User: The target is a bacterial calcineurin-like phosphoesterase domain-containing protein.

Target sequence: MHYAVISDVHSNSDAFKVVLKDIGKKKIEDIVFLGDAVGYGPEPNKCIDLLEEKCKVLLAGNHDWGALGLTDISYFNEYAKYAIEWTKEVLTERNSKTLKSFLIKKEIKDDDMLLVHSTPKDPEEWHYLQTLWDAEINFHYFDNKFCFLGHSHQPLIIERFPSGELVAYRETVQIKEDCRYIINAGSVGQPRDGDPRACYAIIDDQKIEIVRIPFDVKKVQIKMRKELLPYPLIERLSKGR

Starting minibinder: VKQRGWIFDFVLDKVAAMSPEEQKAEQEKHKAFYVKAKAEIVKRKKKKGASEAEIEAIKAGLWKVFKRFMLTLFGVELD

Predicted starting complex, target first:
């Protein structure tokens, strides 16, 4: 098996394009998308077009459902809400339909993989997996060897031993026959771990790897100012927050 | 113990900003949630045909990770 796992593109086509270039350079043919094509950023239609063209699997996140009116967004901060309302205005009818076709979860049985945006437990509730306790709970809600998720924009690899012991890695792990894994692929378009570089994951038969690729943050910020998107959403991109 | 790459750092910052009274209240919320989560997971595993030995291993694992979580987050050692 050989997959590129991307998540949380958030309307950032510049970050997405550099990630796609890196995936192509690494000769990875299968790309799976874990959700949040839209929200925050300035180019939702371009990102949906690229996702539809390039990805084998397309999942929805809470921002995608928010833009479609399919989930309550009252808990979003005022800036995130503004970006979603703006996104609703600029989405083409075609891309709204395309976005609505994105799945909540997907199992790739041949490679023993579960794909979700938020959590295997109640994936439509949009809970975060942020602690070892969250991981312990969620390991009981799927049977696959691998679960890939996003949502928090914070990359992490969690390895579970047969003993029940959990070990976390930020960058790479060699796959062990007897272990199970939860992997957060991080964010392509809005990193939130203090590193402003685009983030995605790679899995092959031997290892799981988190990859960071720089993109032109200033170019994205110029586009966001032009669209009159909220200043806090613009400023945070250079900080990876 | 390797802690690199574990995402709880921002959760630790949030707890560090709490008063001792707020931390105590938060600990009690987590303990209550642990009881509920354990019961739900055990019920789910029994429904799938897990043996008594498998159930006891699951309970022990949940407790072990919950203890580590409480120690890491609040500095509280549970028995």
């Amino acid at each position: 098996m050989h997959y590129a796992v991307i998540s949380d593109v958030h309307s950032n086509s510049d970050a997405f394009k550099v990630v796609l270039k890196d995936i192509g350079k690494k000769k990875i043919e299968d790309i799976v998308f874990l959700g949040d094509a839209v929200g925050y950023g300035p180019e939702p239609n371009k990102c949906i077009d690229l996702l539809e063209e390039k990805c084998k699997v397309l999942l929805a996140g809470n921002h995608d459902w928010g833009a479609l009116g399919l989930t309550d967004i009252s808990y979003f901060n005022e800036y995130a809400k503004y970006a979603i309302e703006w996104t609703k205005e600029v989405l083409t009818e075609r891309n709204s339909k395309t976005l609505k076709s994105f799945l909540i979860k997907k199992e790739i049985k041949d490679d023993d993989m579960l794909l979700v945006h938020s959590t295997p437990k109640d994936p439509e509730e949009w809970h975060y997996l942020q602690t070892l306790w969250d991981a312990e709970i969620n390991f009981h809600y799927f049977d696959n060897k691998f679960c890939f998720l996003g949502h928090s924009h914070q990359p992490l690899i969690i390895e579970r031993f047969p003993s029940g012991e959990l070990v976390a890695y930020r960058e790479t792990v060699q796959i062990k026959e007897d272990c199970r894994y939860i992997i957060n692929a991080g964010s392509v378009g809005q990193p939130r771990d203090g590193d402003p570089r685009a983030c995605y994951a790679i899995i092959d038969d031997q290892k799981i790897e988190i990859v960071r690729i720089p993109f032109d943050v200033k170019k994205v910020q110029i586009k966001m100012r032009k669209e009159l998107l909220p200043y806090p959403l613009i400023e945070r991109l250079s900080k990876g927050r | 113990v390797k802690q690199r790459g574990w995402i709880f750092d921002f959760v630790l910052d949030k707890v560090a900003a709490m008063s001792p009274e707020e931390q105590k209240a938060e600990q009690e919320k987590h303990k209550a949630f642990y009881v509920k989560a354990k019961a739900e997971i055990v019920k789910r595993k029994k429904k799938k045909g897990a043996s008594e030995a498998e159930i006891e291993a699951i309970k022990a694992g949940l407790w072990k990770v919950f203890k580590r979580f409480m120690l890491t987050l609040f500095g509280v050692e549970l028995d």

Model: Every structure and binding effect described here is computed rather than measured.

User: The first trial is I41W. The binder's I41, in helix 2, rests against the target's I137, H140 and Y141. How does the variant compare with the start?

Model: It is predicted to bind far worse, so the start remains the incumbent. No reliable bound arrangement emerges. Tryptophan is probably too bulky for the space isoleucine fills.

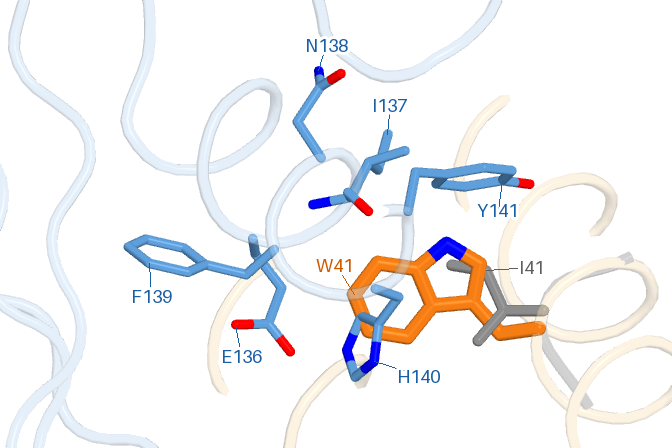
I41W is laid onto the earlier pose near target I137, H140 and Y141, with the old side chain gray, the new one orange and target residues blue. These views use one predicted model apiece and draw its polar contacts as dashes; the text goes by what most predictions agree on, which may be fewer bonds.

User: Binder E40 in helix 2 grazes target K121 and Y141, while binder L62 in helix 3 lies against target W133 and E136. Would E40H+L62Q be an upgrade?

Model: No, a large predicted downgrade. The binder cannot be placed with confidence. Putting polar glutamine beside the target's W133 may spoil a hydrophobic contact, but this trial cannot separate the two mutations.

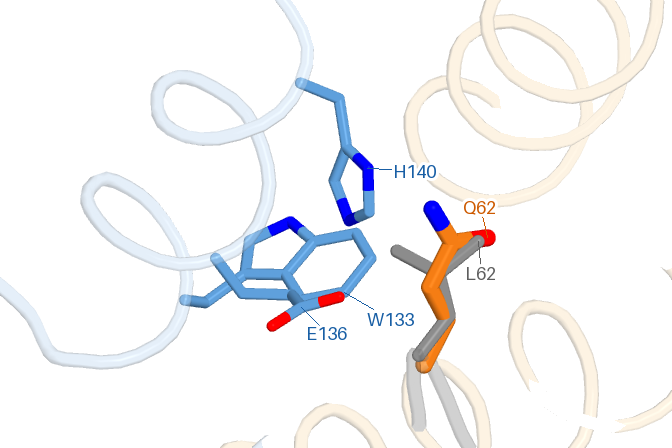
L62Q is shown with target W133, E136 and H140.

User: The binder's loop residue W6 contacts target T131, L132, L156, I158 and A168. Would W6F+I41H, which also replaces the isoleucine facing target I137, H140 and Y141, help or hurt?

Model: It is expected to hurt badly. Again the pose is uncertain. Phenylalanine offers less surface than tryptophan, and histidine is more polar than isoleucine, so either or both could be responsible.

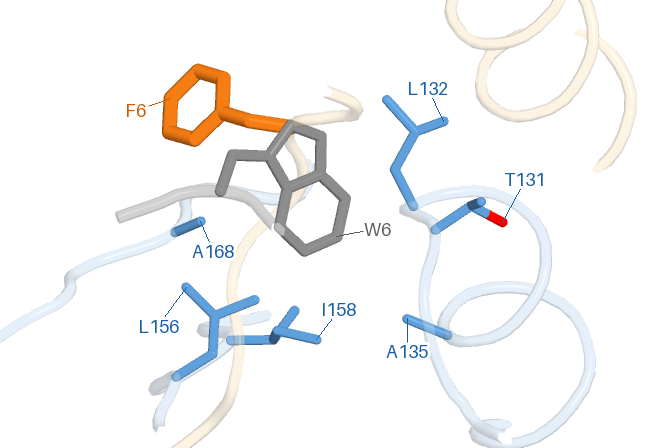
W6F is laid onto the earlier pose near target T131, L132, L156, I158 and A168.

User: Binder F66, in helix 3, sits against target W133. True or false: F66T would cost some binding.

Model: True, and the predicted loss is large. Binder T66 scarcely reaches target W133, and binder L62 loses its contact with that ring. The binder's F33 and A37 pick up contacts with target W133 and I137, respectively, but these apparently cannot replace a large aromatic neighbour for the tryptophan.

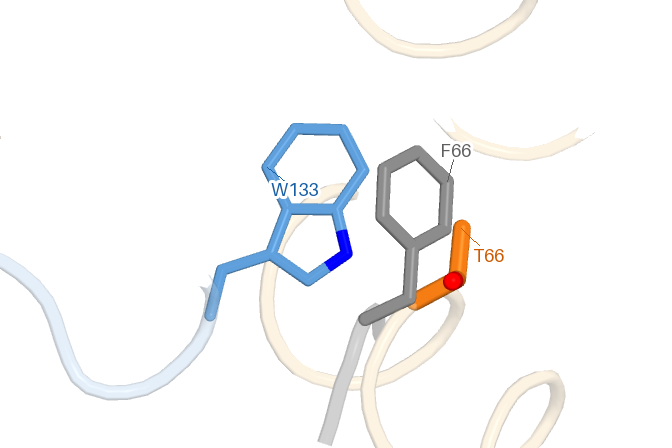
F66T is shown with target W133.

User: Binder Y34 meets the same target W133 from helix 2. Does binding drop with Y34V?

Model: Yes, predicted binding drops. Binder V34 still touches target W133, though probably over less surface than a ring would. The binder's loop also shifts: its W6 trades target L132, I158 and A168 for Q154 and R170, while its F8 reaches target L132. The cost may therefore be partly indirect.

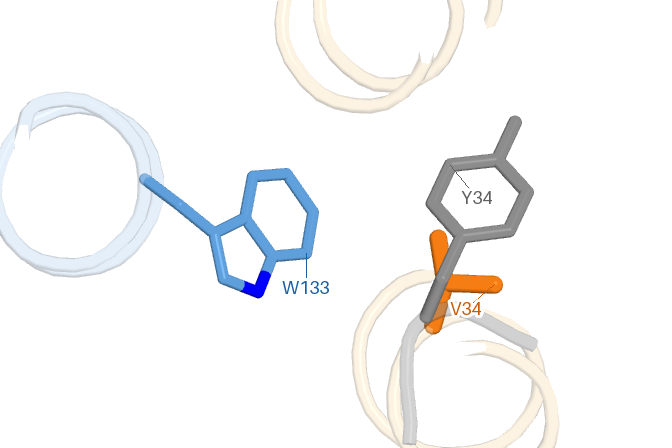
Y34V is shown with target W133.

User: Binder K45, in helix 2, leans on target H140. Evaluate K45H against the incumbent.

Model: It is predicted to outperform the start and becomes the incumbent. Binder H45 forms a hydrogen bond with target H140. The gain could come from that bond or from removing a long, positively charged side chain.

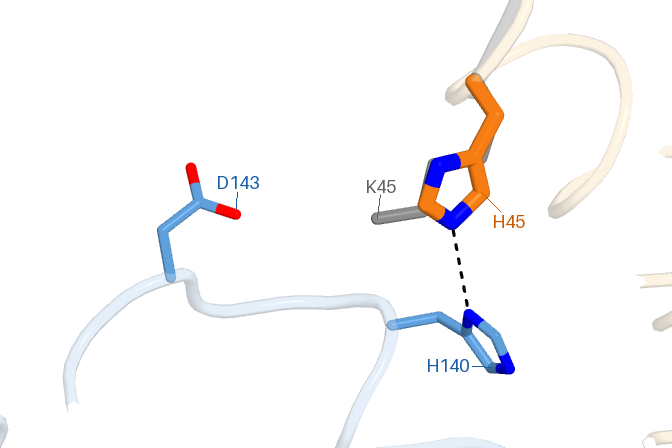
K45H is shown with target H140 and D143.

User: Binder V1, at the tip of the loop, has no stable target contact, and binder F10 in helix 1 lies against target Q130 and Q154. Suppose V1S+F10E goes in. Is that an upgrade?

Model: Yes, a predicted upgrade, and both mutations join K45H in the incumbent. Binder S1 only brushes target A168 and R170, and binder E10 only brushes target Q130. Elsewhere, the binder's W6 and F8 gain backbone-to-backbone hydrogen bonds with target L132 and Q130, respectively, and its V11 meets target Q130. The loop seems to settle more closely, though neither mutation can be credited alone.

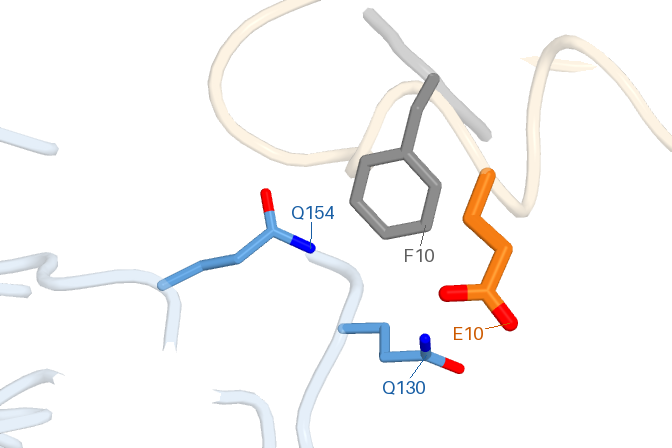
F10E is shown with target Q130 and Q154.

User: Would H45S, which replaces the binder histidine bonded to target H140, help or hurt?

Model: Neither, really, in the predictions, and the incumbent keeps H45. Binder S45 makes no lasting target contact, so the hydrogen bond looks dispensable. That suggests K45H helps mainly by removing lysine.

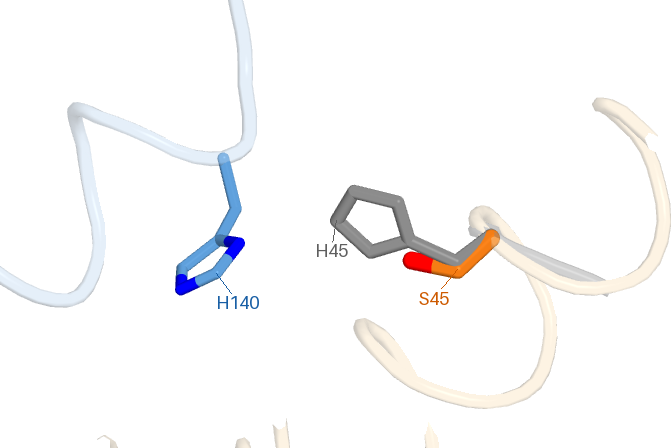
H45S is shown with target H140.

User: Binder R68, in helix 3, rests on target L132. True or false: R68M would cost binding.

Model: False; predicted binding is retained, and the incumbent stays. Binder M68 also rests on target L132. The contact probably relies on the nonpolar stretch both side chains offer, with little need for arginine's charge.

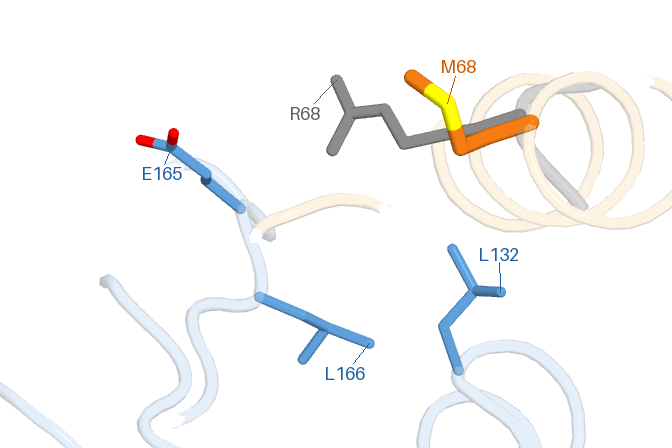
R68M is shown with target L132, E165 and L166.

User: Binder E40 skims target K121 and Y141, and binder F69 in helix 3 contacts target T131, L132 and W133. Judge E40I+F69N: does binding drop?

Model: Yes, it is predicted to drop. Binder I40 just grazes target Y141, and binder N69 keeps only target W133. The binder's I7 loses target L132, and its F8 exchanges target L156 for S152. Losing the aromatic ring is a plausible cause, although the mutations are not separated here.

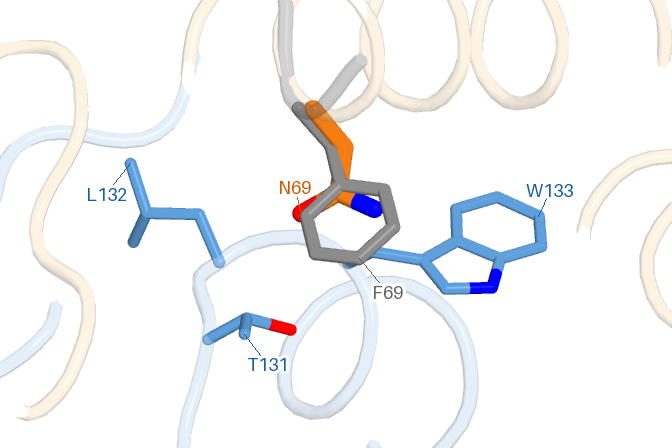
F69N is shown with target T131, L132 and W133.

User: How does E40T alone, at that binder position bordering target K121 and Y141, compare with the incumbent?

Model: It is expected to match the incumbent and is not carried forward. Binder T40 makes only glancing contact with target Y141. This tolerance points toward L62Q and F69N in the earlier pairs, without proving it, since histidine and isoleucine may behave differently from threonine.

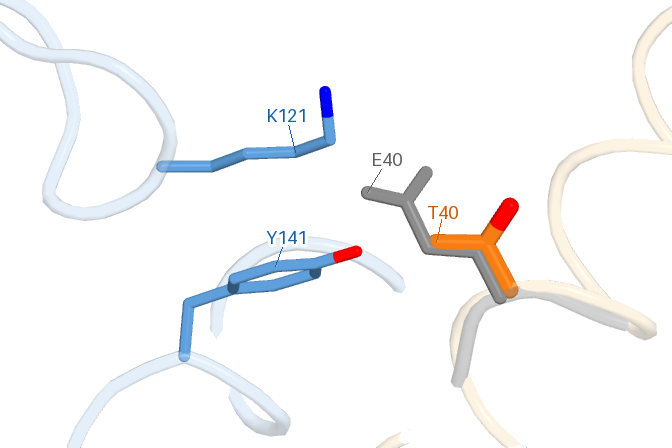
E40T is shown with target K121 and Y141.

User: The binder's loop residue F8 touches target Q130, Q154 and L156 and shares a backbone hydrogen bond with that Q130. Would swapping in F8S be an upgrade?

Model: Yes, predicted binding improves, and F8S enters the incumbent. Binder S8 keeps the backbone bond and the contact with target Q130, but not the others. Binder W6 also loses target I158, and binder I7 and V65 lose target L132. These contacts do not explain the gain, though they suggest the backbone matters more here than the ring.

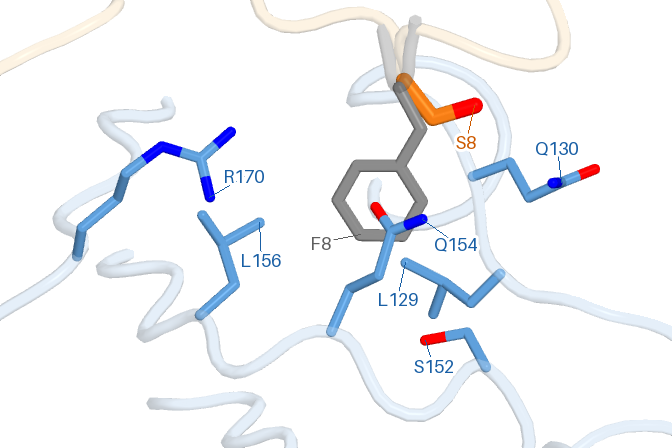
F8S is shown with target Q130, S152, Q154 and L156.

User: Binder W6 now contacts target L129, Q130, T131, L132, L156 and A168, with a backbone hydrogen bond to that L132. Would W6I help or hurt?

Model: It hurts predicted binding. Binder I6 keeps the hydrophobic contacts with target L132, L156 and A168, but loses the rest, including the backbone bond. Binder S8 also loses its bond and contact with target Q130. Hydrophobicity alone seems insufficient to hold the loop in place.

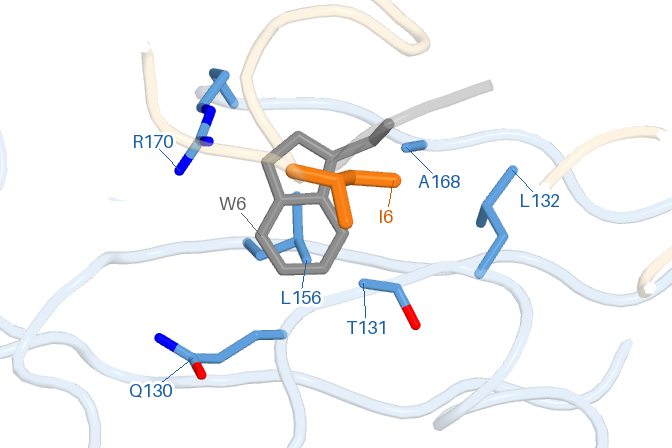
W6I is shown with the old binder laid onto the new pose, near target Q130, T131, L132, L156 and A168.

User: True or false: W6Y, replacing that same tryptophan along target L129 to L132, would cost binding.

Model: False; binding is predicted to hold, though the incumbent keeps W6. Binder Y6 contacts target Q130, L132, L156 and A168 and preserves the backbone bond, while binder S8 adds a hydrogen bond to target Q130. Another broad aromatic ring can evidently support the loop.

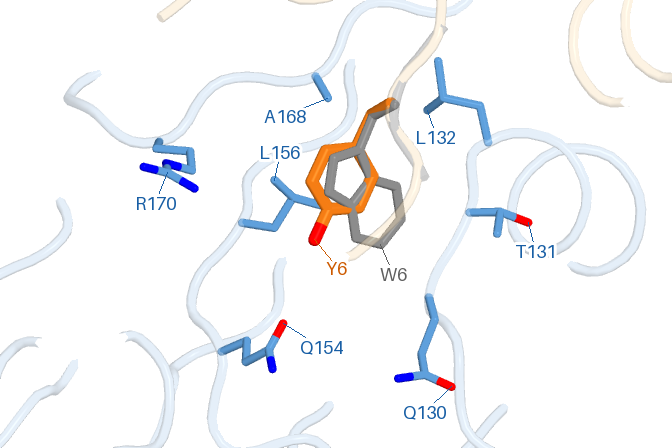
W6Y is shown with target Q130, L132, L156 and A168.

User: Consider W6K, where the binder's tryptophan covers target L132, L156 and A168. Does binding drop?

Model: Yes, computed binding drops. Binder K6 merely brushes target Q130 and R170. The backbone bond from binder S8 and a hydrogen bond from binder E10, both to target Q130, disappear. A flexible, charged side chain probably suits this largely nonpolar patch poorly, loosening its neighbours too.

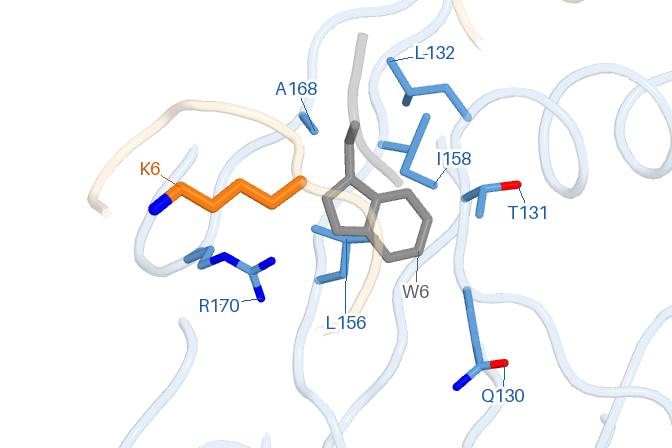
W6K is shown with target Q130, L132, L156, A168 and R170.

User: Evaluate W6Y+K59E against the incumbent. Binder W6 occupies that same patch, while binder K59 in helix 3 has no persistent target contact.

Model: The pair is predicted to match the incumbent, which stays unchanged. Binder Y6 and S8 behave as they do with W6Y alone, and binder E59 finds no steady partner. The charge reversal probably matters little because it lies outside the interface.

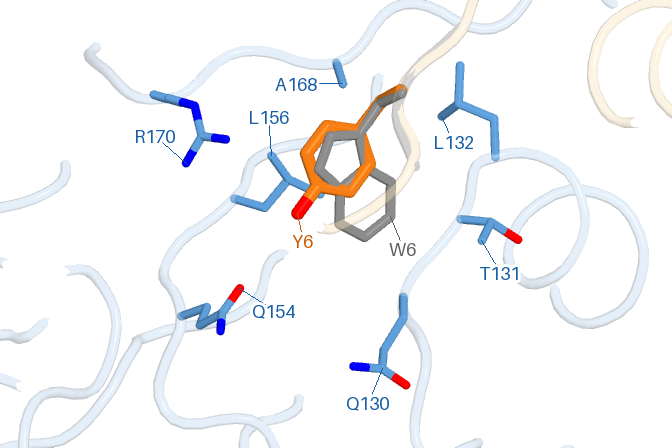
W6Y, from W6Y+K59E, is shown with target Q130, L132, L156 and A168.

User: Which design is best overall?

Model: The incumbent carrying V1S+F8S+F10E+K45H. It is predicted to bind far better than the start, and its interface is modelled with confidence.

Final sequence: SKQRGWISDEVLDKVAAMSPEEQKAEQEKHKAFYVKAKAEIVKRHKKKGASEAEIEAIKAGLWKVFKRFMLTLFGVELD

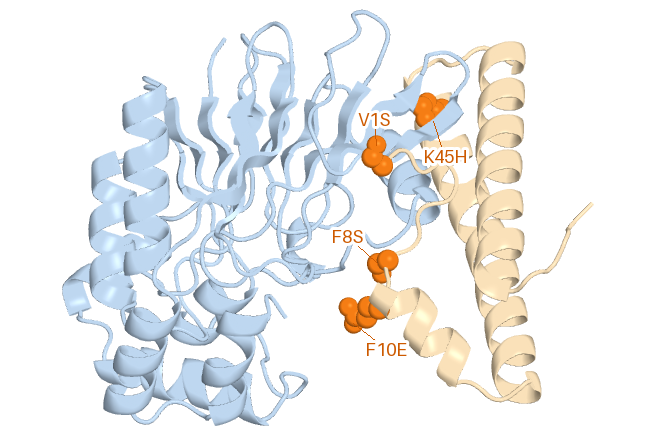
The final complex is shown with the target pale blue, the binder pale orange and the side chains that differ from the start as orange spheres.

User: What does this target want from a binder?

Model: The predictions favor large hydrophobic side chains around target W133: aromatic rings at binder positions 66 and 34 and, on evidence from paired mutations, L62 and F69. Against target I137, H140 and Y141, they favor a compact nonpolar residue such as binder I41. Nearby, binder R44 hydrogen-bonds to the backbone of target H140 and binder K48 forms a salt bridge with target D143, though no trial tests either.

In the binder's loop, they favor tryptophan or tyrosine at position 6 and serine over phenylalanine at 8, with backbone hydrogen bonds to target L132 and Q130. Binder S1 and E10 are favored as a pair. Histidine or serine serves at binder position 45, where lysine appears less suitable, and E40T, K59E and R68M are tolerated.

The predictions argue against isoleucine or lysine at binder position 6, tryptophan's bulk at 41, and small or polar replacements for the side chains surrounding target W133.